Reading the interface of a minibinder against leukocyte cysteine proteinase inhibitor 1-like

The starting design was a 74-residue minibinder, mostly helical with one short strand, set against the N-terminus and two other nearby segments of leukocyte cysteine proteinase inhibitor 1-like from Sauria. All structures and effects described here came from computational prediction, and none was confirmed by experiment.

Target sequence: MVLGGLSETKPATSEIQHIADQVKAEFERRAKITCDIFQAIVYRDQLVAGKNYFIKEILCNCVGNLCESFVERKVQISDTGYVHLMVFLALPYEEKDPVLIRYEIPKTRDDPVTPF

Starting binder: GILTLKQVRNIAQKRNPDMTDDDFKKFFKLHYGLDDFSDDDLMDPDAFFGNNPEEIRKFMEAFDRHMDKVRKAQ

A model of the two together, with the target as the first chain:
């Protein structure tokens, strides 16, 4: 075992989905989209001082909002997409919420989860 | 460089000399759910702390808080 090492890719659990849900709003704000479906599929974790999670999400029914003075708002509808999230969870004694560190979009179904 | 968990334990015990080997193991069980590690297991500090000295400080403070709880339970 190596502390600081990255786990194998694992199926998402309800716990991982809960972590993802806590950063969903921030992800949508940064990416300027809103998605009906935001479902964790697989993840890897990394034992750091705290814990890093690299989560692959499937996105469905996403709408992008573009607001320009001359151009009407465009509703961008996508059937299915993927995002990779990097989420940090501090040590329990800090009693802090998960933090969305960064994300990569668009990803494909077959893109492996890698640290970024 | 890469450290063994024996070396990590020695550092933690130097900071808190009353920490037993069992106290050290319980810290990792509580914070990471790790039940099964040995002195020969490894830590990569650059990866574990993300090249951030503040994370080292936070980690050592977590041991201090762990020992505070142990002392109060005695």

The binder's strand paired with the target's N-terminus, through backbone hydrogen bonds from Leu42 and Asp44 to target Met1 and Leu3. Binder Tyr32 and Phe48 met the target segment from Leu47 to Gly50, while the binder's fourth helix lay against target Tyr93.

1. Changing binder Leu34 to Glu and Phe48 to Ile together decreased predicted affinity. Leu34, in a loop, had rested on target Met1 and Leu47, and Phe48, in the third helix, had covered target Leu3, Gly4 and Leu47 to Ala49. The variant could not be placed reliably. A charge among greasy side chains or the missing ring could have been responsible, and I kept neither edit.

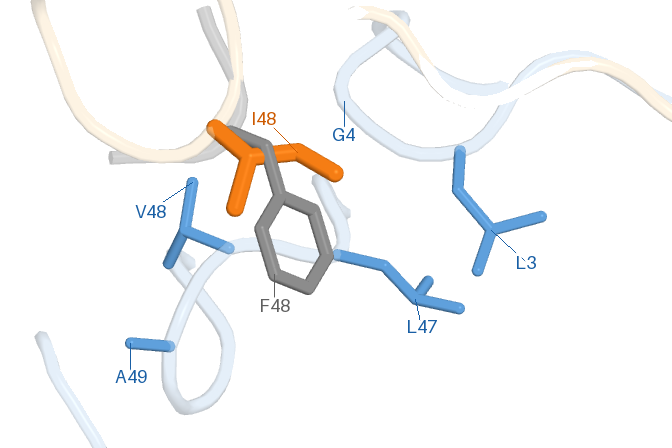
Phe48 to Ile beside target Leu3, Gly4 and Leu47 to Ala49, with the old side chain gray, the new one orange and target residues blue. Only one of the repeated predictions is pictured each time, with dashes for its possible hydrogen bonds; only those that persist from model to model count as bonds in the text.

2. The variant with binder Glu55 to Ala was predicted to bind far more strongly than the current lead, still the starting design. Both side chains only grazed target Ala49 from the fourth helix. Elsewhere, binder Lys58 gained contact with target Glu94, and binder Tyr32 lost contact with target Leu91. Removing an acid near a nonpolar patch may have helped, but the contacts hardly explained so large a gain. This became the current lead.

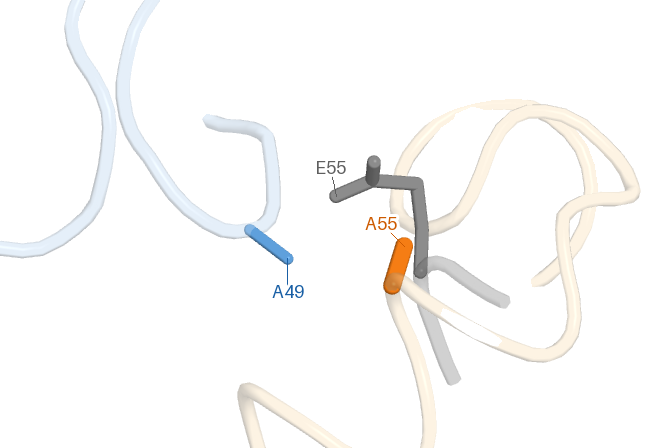
Glu55 to Ala next to target Ala49.

3. With binder Arg65 to Ile, computed affinity was on par with the current lead. Either residue leaned on target Tyr93 from the fourth helix, which suggested that nonpolar contact served as well as arginine's charged side chain. The edit was not carried forward.

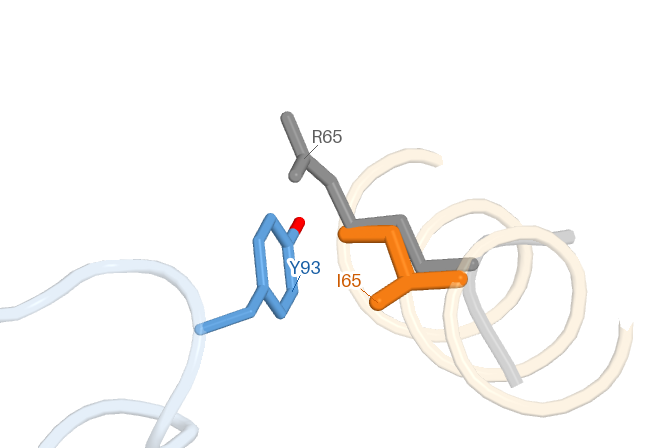
Arg65 to Ile next to target Tyr93.

4. Binder Phe48 to Arg gave a far weaker predicted hit than the current lead. Phenylalanine had covered target Leu3, Leu47, Val48 and Ala49, and with arginine no trustworthy arrangement emerged. Burying a charge among those residues was probably costly, since nothing there replaces the water it gives up. Phe48 stayed.

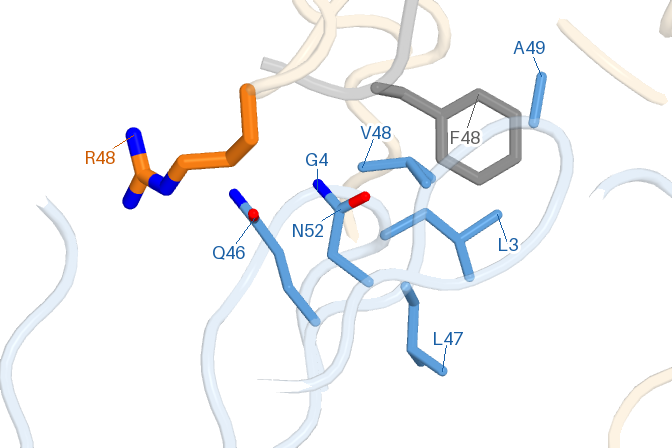
Phe48 to Arg, overlaid on the earlier design's pose, near target Leu3, Gln46 and Leu47 to Ala49.

5. The paired edits of binder Tyr32 to Arg and Phe59 to Met sharply decreased modelled affinity. From the second helix, Tyr32 had hydrogen bonded to the backbone of target Val48 and Gly50, while Phe59 in the fourth had touched target Ala49. The new complex was too uncertain to interpret. Two aromatic rings had gone at once, so I could blame neither alone, and both edits were dropped.

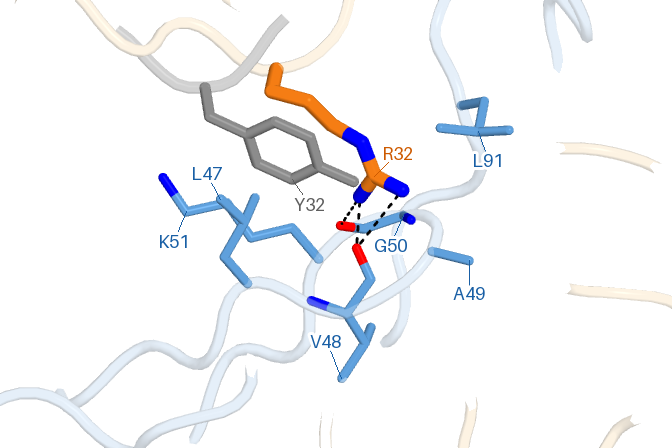
Tyr32 to Arg among target Leu47 to Lys51 and Leu91.

6. The binder His31 to Asn variant was expected to bind more strongly than the current lead. This second-helix position touched target Pro92 before and after, and its neighbour Tyr32 regained contact with target Leu91. The smaller side chain may have let the helix settle more snugly. It became the current lead, carrying Ala55 as well.

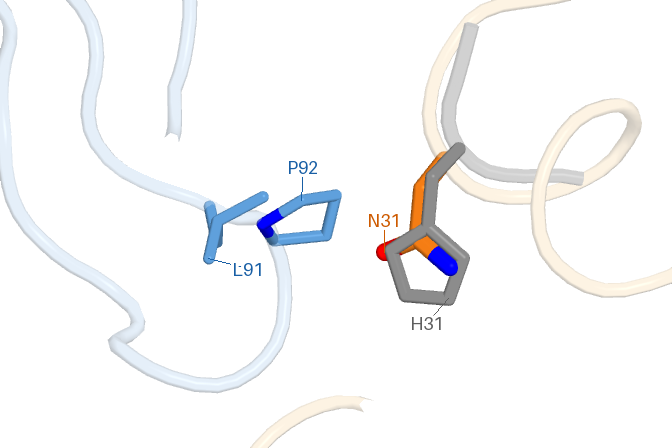
His31 to Asn beside target Leu91 and Pro92.

7. Combining binder Leu34 to Tyr with Met43 to Gln sent computed affinity far below the current lead. Leu34 had contacted target Met1 and Leu47, and Met43, on the binder's strand, had lain against target Leu3. No dependable pose remained. Each edit put a polar group into a greasy contact, so either was suspect, and neither was kept.

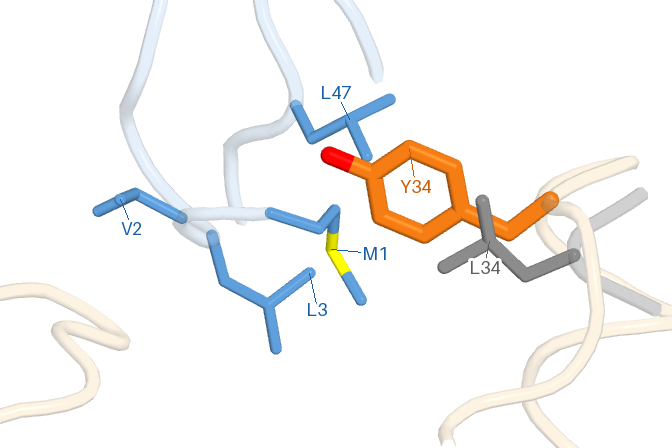
Leu34 to Tyr, overlaid on the earlier design's pose, near target Met1, Val2, Leu3 and Leu47.

8. Binder Phe48 to Leu made a weaker predicted hit than the current lead. Leucine still reached target Leu3, Gly4, Leu47 and Val48, but lost both the packing and the backbone hydrogen bond with Ala49. Binder Phe59 also left Ala49, and binder Tyr32 lost its bond to target Gly50 while picking up contact with Lys51. The smaller residue apparently shifted the fit around this segment, and Phe48 was retained.

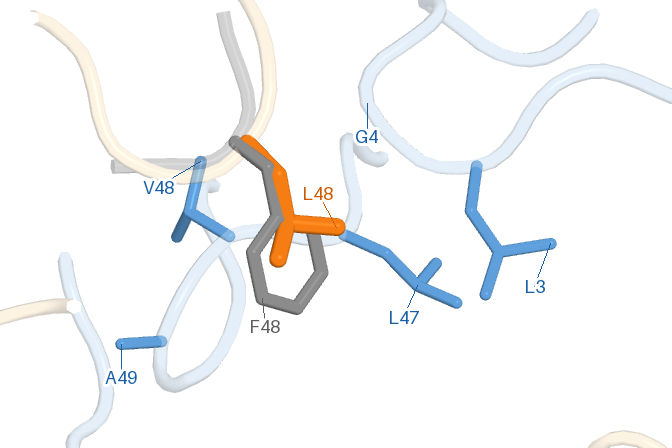
Phe48 to Leu against target Leu3, Gly4 and Leu47 to Ala49.

9. On its own, binder Met43 to Gln greatly decreased predicted affinity. Methionine had covered target Leu3, whereas the glutamine variant could not be positioned with any certainty. The two are similar in length, so the polar amide was the likely problem. This discarded edit was enough to account for variant 7, leaving the effect of Tyr34 unknown.

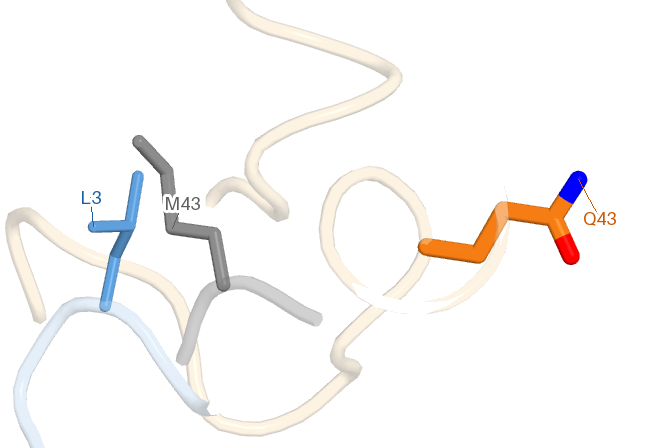
Met43 to Gln, overlaid on the earlier design's pose, beside target Leu3.

10. The variant with binder Tyr32 to Phe and Phe59 to Gly was predicted to bind far less strongly than the current lead. Its placement was unreliable, so I had only chemistry to go on. Phenylalanine lacks the hydroxyl that had presumably bonded to target Val48 and Gly50. Glycine removed the side chain that had touched target Ala49 and may also have loosened the fourth helix. Neither edit went forward.

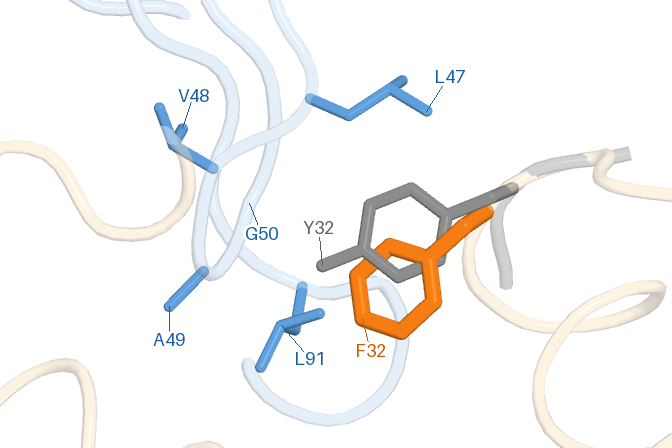
Tyr32 to Phe, overlaid on the earlier design's pose, near target Leu47 to Gly50 and Leu91.

11. In silico, affinity with binder Leu34 to Phe matched the current lead. The ring met target Met1 and Leu47 just as leucine had. This loop position seemed to have room for a larger hydrophobic residue without profiting from it, so Leu34 stayed.

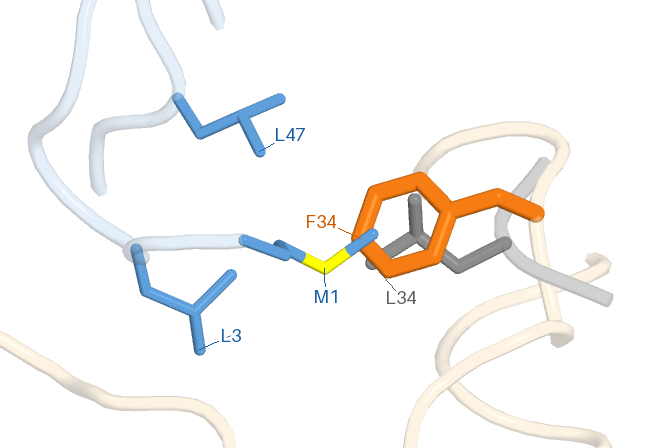
Leu34 to Phe near target Met1, Leu3 and Leu47.

12. Binder Tyr32 to Lys was a far weaker hit than the current lead in the prediction. Lysine still hydrogen bonded to the backbone of target Val48 and Gly50, but gave up the packing on target Leu47 and Leu91, although binder Phe59 now reached Leu91. Hydrogen bonds alone evidently could not stand in for an uncharged ring between two leucines. The edit was dropped.

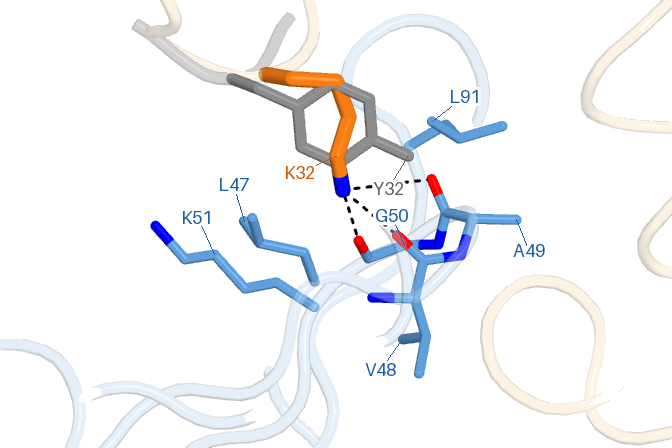
Tyr32 to Lys among target Leu47 to Lys51 and Leu91.

13. Together, binder Glu61 to Lys and Arg65 to Tyr increased predicted affinity. Both fourth-helix positions contacted target Tyr93 before and after, while binder Phe59 lost its packing on target Ala49. Tyrosine offered a broad aromatic face, and lysine may have suited the nearby target Glu94 better than an acid did, but I could not divide the credit. Both edits joined the current lead.

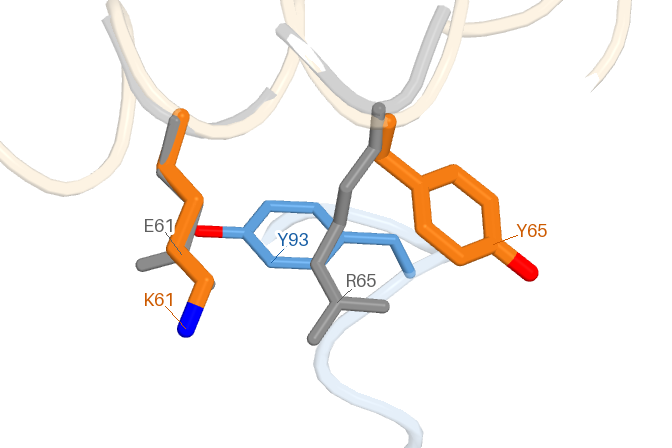
Glu61 to Lys and Arg65 to Tyr around target Tyr93.

14. With binder Tyr32 to Phe and Lys61 to Asp, the variant was modelled to bind less strongly than the current lead. Phe32 kept the packing on target Leu47 and Leu91 but lost the hydrogen bonds to Val48 and Gly50. The short Asp61 scarcely reached target Tyr93. Either loss could have mattered, and neither edit was kept.

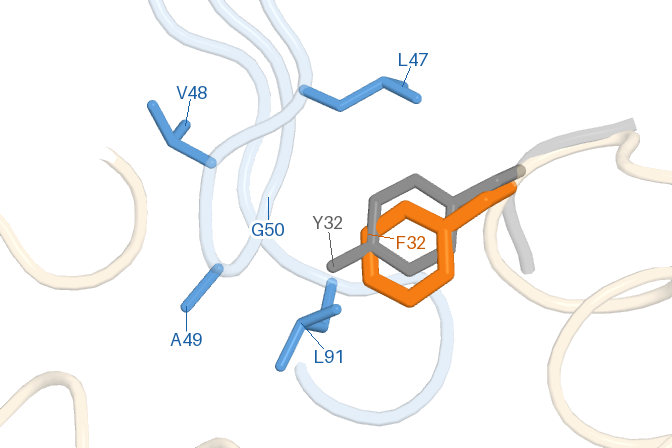
Tyr32 to Phe beside target Leu47 to Gly50 and Leu91.

15. For binder Met43 to Leu with Phe48 to Val, computed affinity was about level with the current lead. Leu43 still covered target Leu3, while Val48 touched only target Leu47 and Val48. The surroundings rearranged: binder Phe28 gained target Leu47, binder Leu34 moved from Leu47 to Leu3, and binder Phe37 left Met1. Binder Tyr32 traded its bond to target Gly50 for a backbone bond to Lys51. Such repacking may have compensated for the missing ring, though the contacts did not settle why this pair fared better than Phe48 to Leu. The current lead stood.

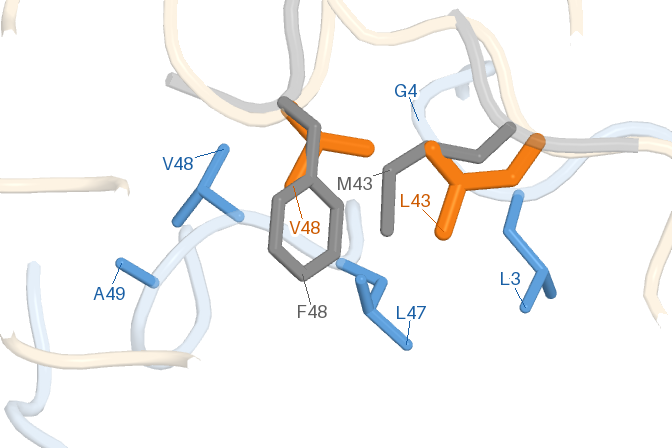
Met43 to Leu and Phe48 to Val near target Leu3, Gly4 and Leu47 to Ala49.

16. Binder Ala62 to Leu produced a far weaker predicted hit than the current lead. Alanine had sat against target Tyr93 from the fourth helix. Leucine added contact with target Leu91, but binder Asn31 came away from target Pro92. I inferred that the extra bulk wedged the surfaces apart, and Ala62 stayed.

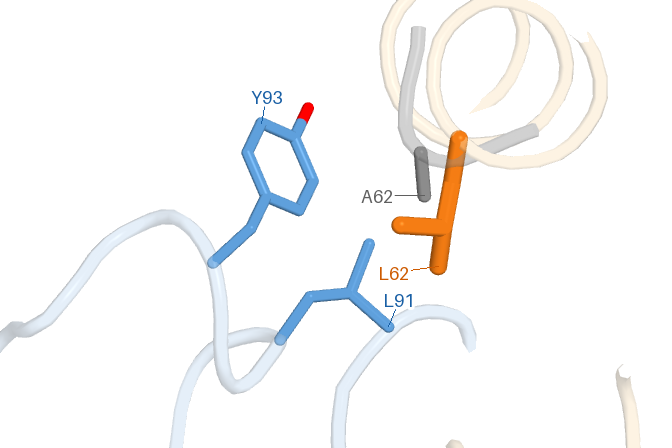
Ala62 to Leu beside target Leu91 and Tyr93.

17. Taken alone, binder Tyr32 to Phe decreased predicted affinity. The ring still lay against target Leu47 and Leu91, but the hydrogen bonds to the backbone of Val48 and Gly50 were gone. Read with variant 12, this suggested that both parts of tyrosine contributed, and that swapping the ring for a charged chain cost more than removing the hydroxyl. Tyr32 was retained.

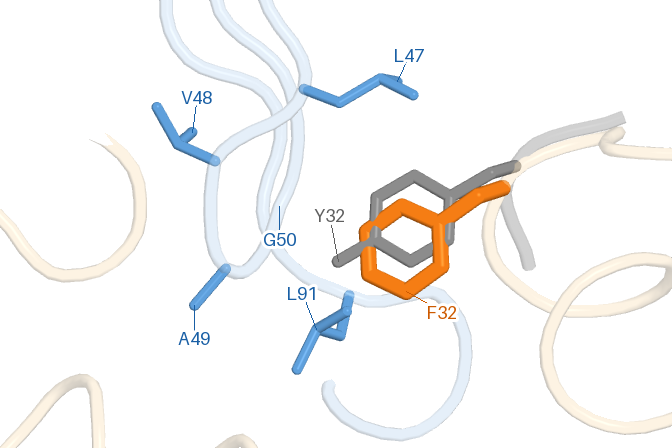
Tyr32 to Phe against target Leu47 to Gly50 and Leu91.

18. The variant with binder Leu34 to Phe and Phe59 to Leu was expected to bind less strongly than the current lead. Phe34 kept the contacts with target Met1 and Leu47. Phe59 had brushed target Ala49 and Leu91, and leucine brushed only Leu91. Binder Phe37 also lost target Met1, and binder Phe49 lost Ala49. Since Phe34 had been neutral in an earlier lead, suspicion fell on Leu59, though it was never tested alone. Neither edit was kept.

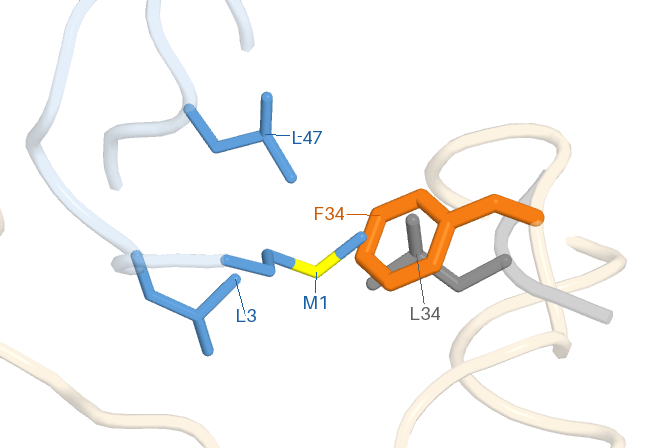
Leu34 to Phe beside target Met1, Leu3 and Leu47.

The best design overall was variant 13, carrying His31 to Asn, Glu55 to Ala, Glu61 to Lys and Arg65 to Tyr. It was predicted to bind far more strongly than the start, with a confidently modelled interface that included a salt bridge from binder Lys58 to target Glu94.

Final binder: GILTLKQVRNIAQKRNPDMTDDDFKKFFKLNYGLDDFSDDDLMDPDAFFGNNPEAIRKFMKAFDYHMDKVRKAQ

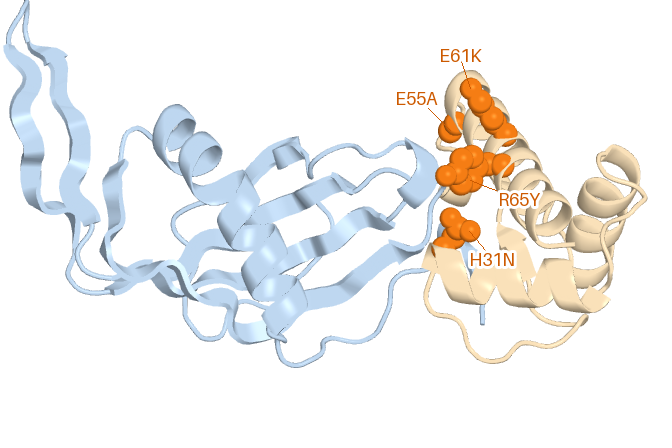
The whole final complex, with the target pale blue, the binder pale orange and side chains that differ from the start as orange spheres.

So what did this target want? At its N-terminus, the predictions favored a paired strand backed by hydrophobic side chains: Met at binder position 43 over target Leu3, and Leu or Phe at 34 against target Met1 and Leu47. Around target Leu47 to Gly50, they favored Tyr at binder position 32, supplying both packing and hydrogen bonds, and a nonpolar residue at 48. Phe was the safest choice there, with Val holding level only alongside Leu43.

Toward target Leu91 to Glu94, the predictions favored Asn at binder position 31, a small Ala at 62, and Lys61 paired with Tyr65. Ala at 55, near target Ala49, was much preferred to Glu, and every variant that replaced Phe59 fared worse, though always with a second edit. The things to avoid were a positive charge at binder position 32 or 48, loss of the Tyr32 hydroxyl, a polar amide at 43 and extra bulk at 62.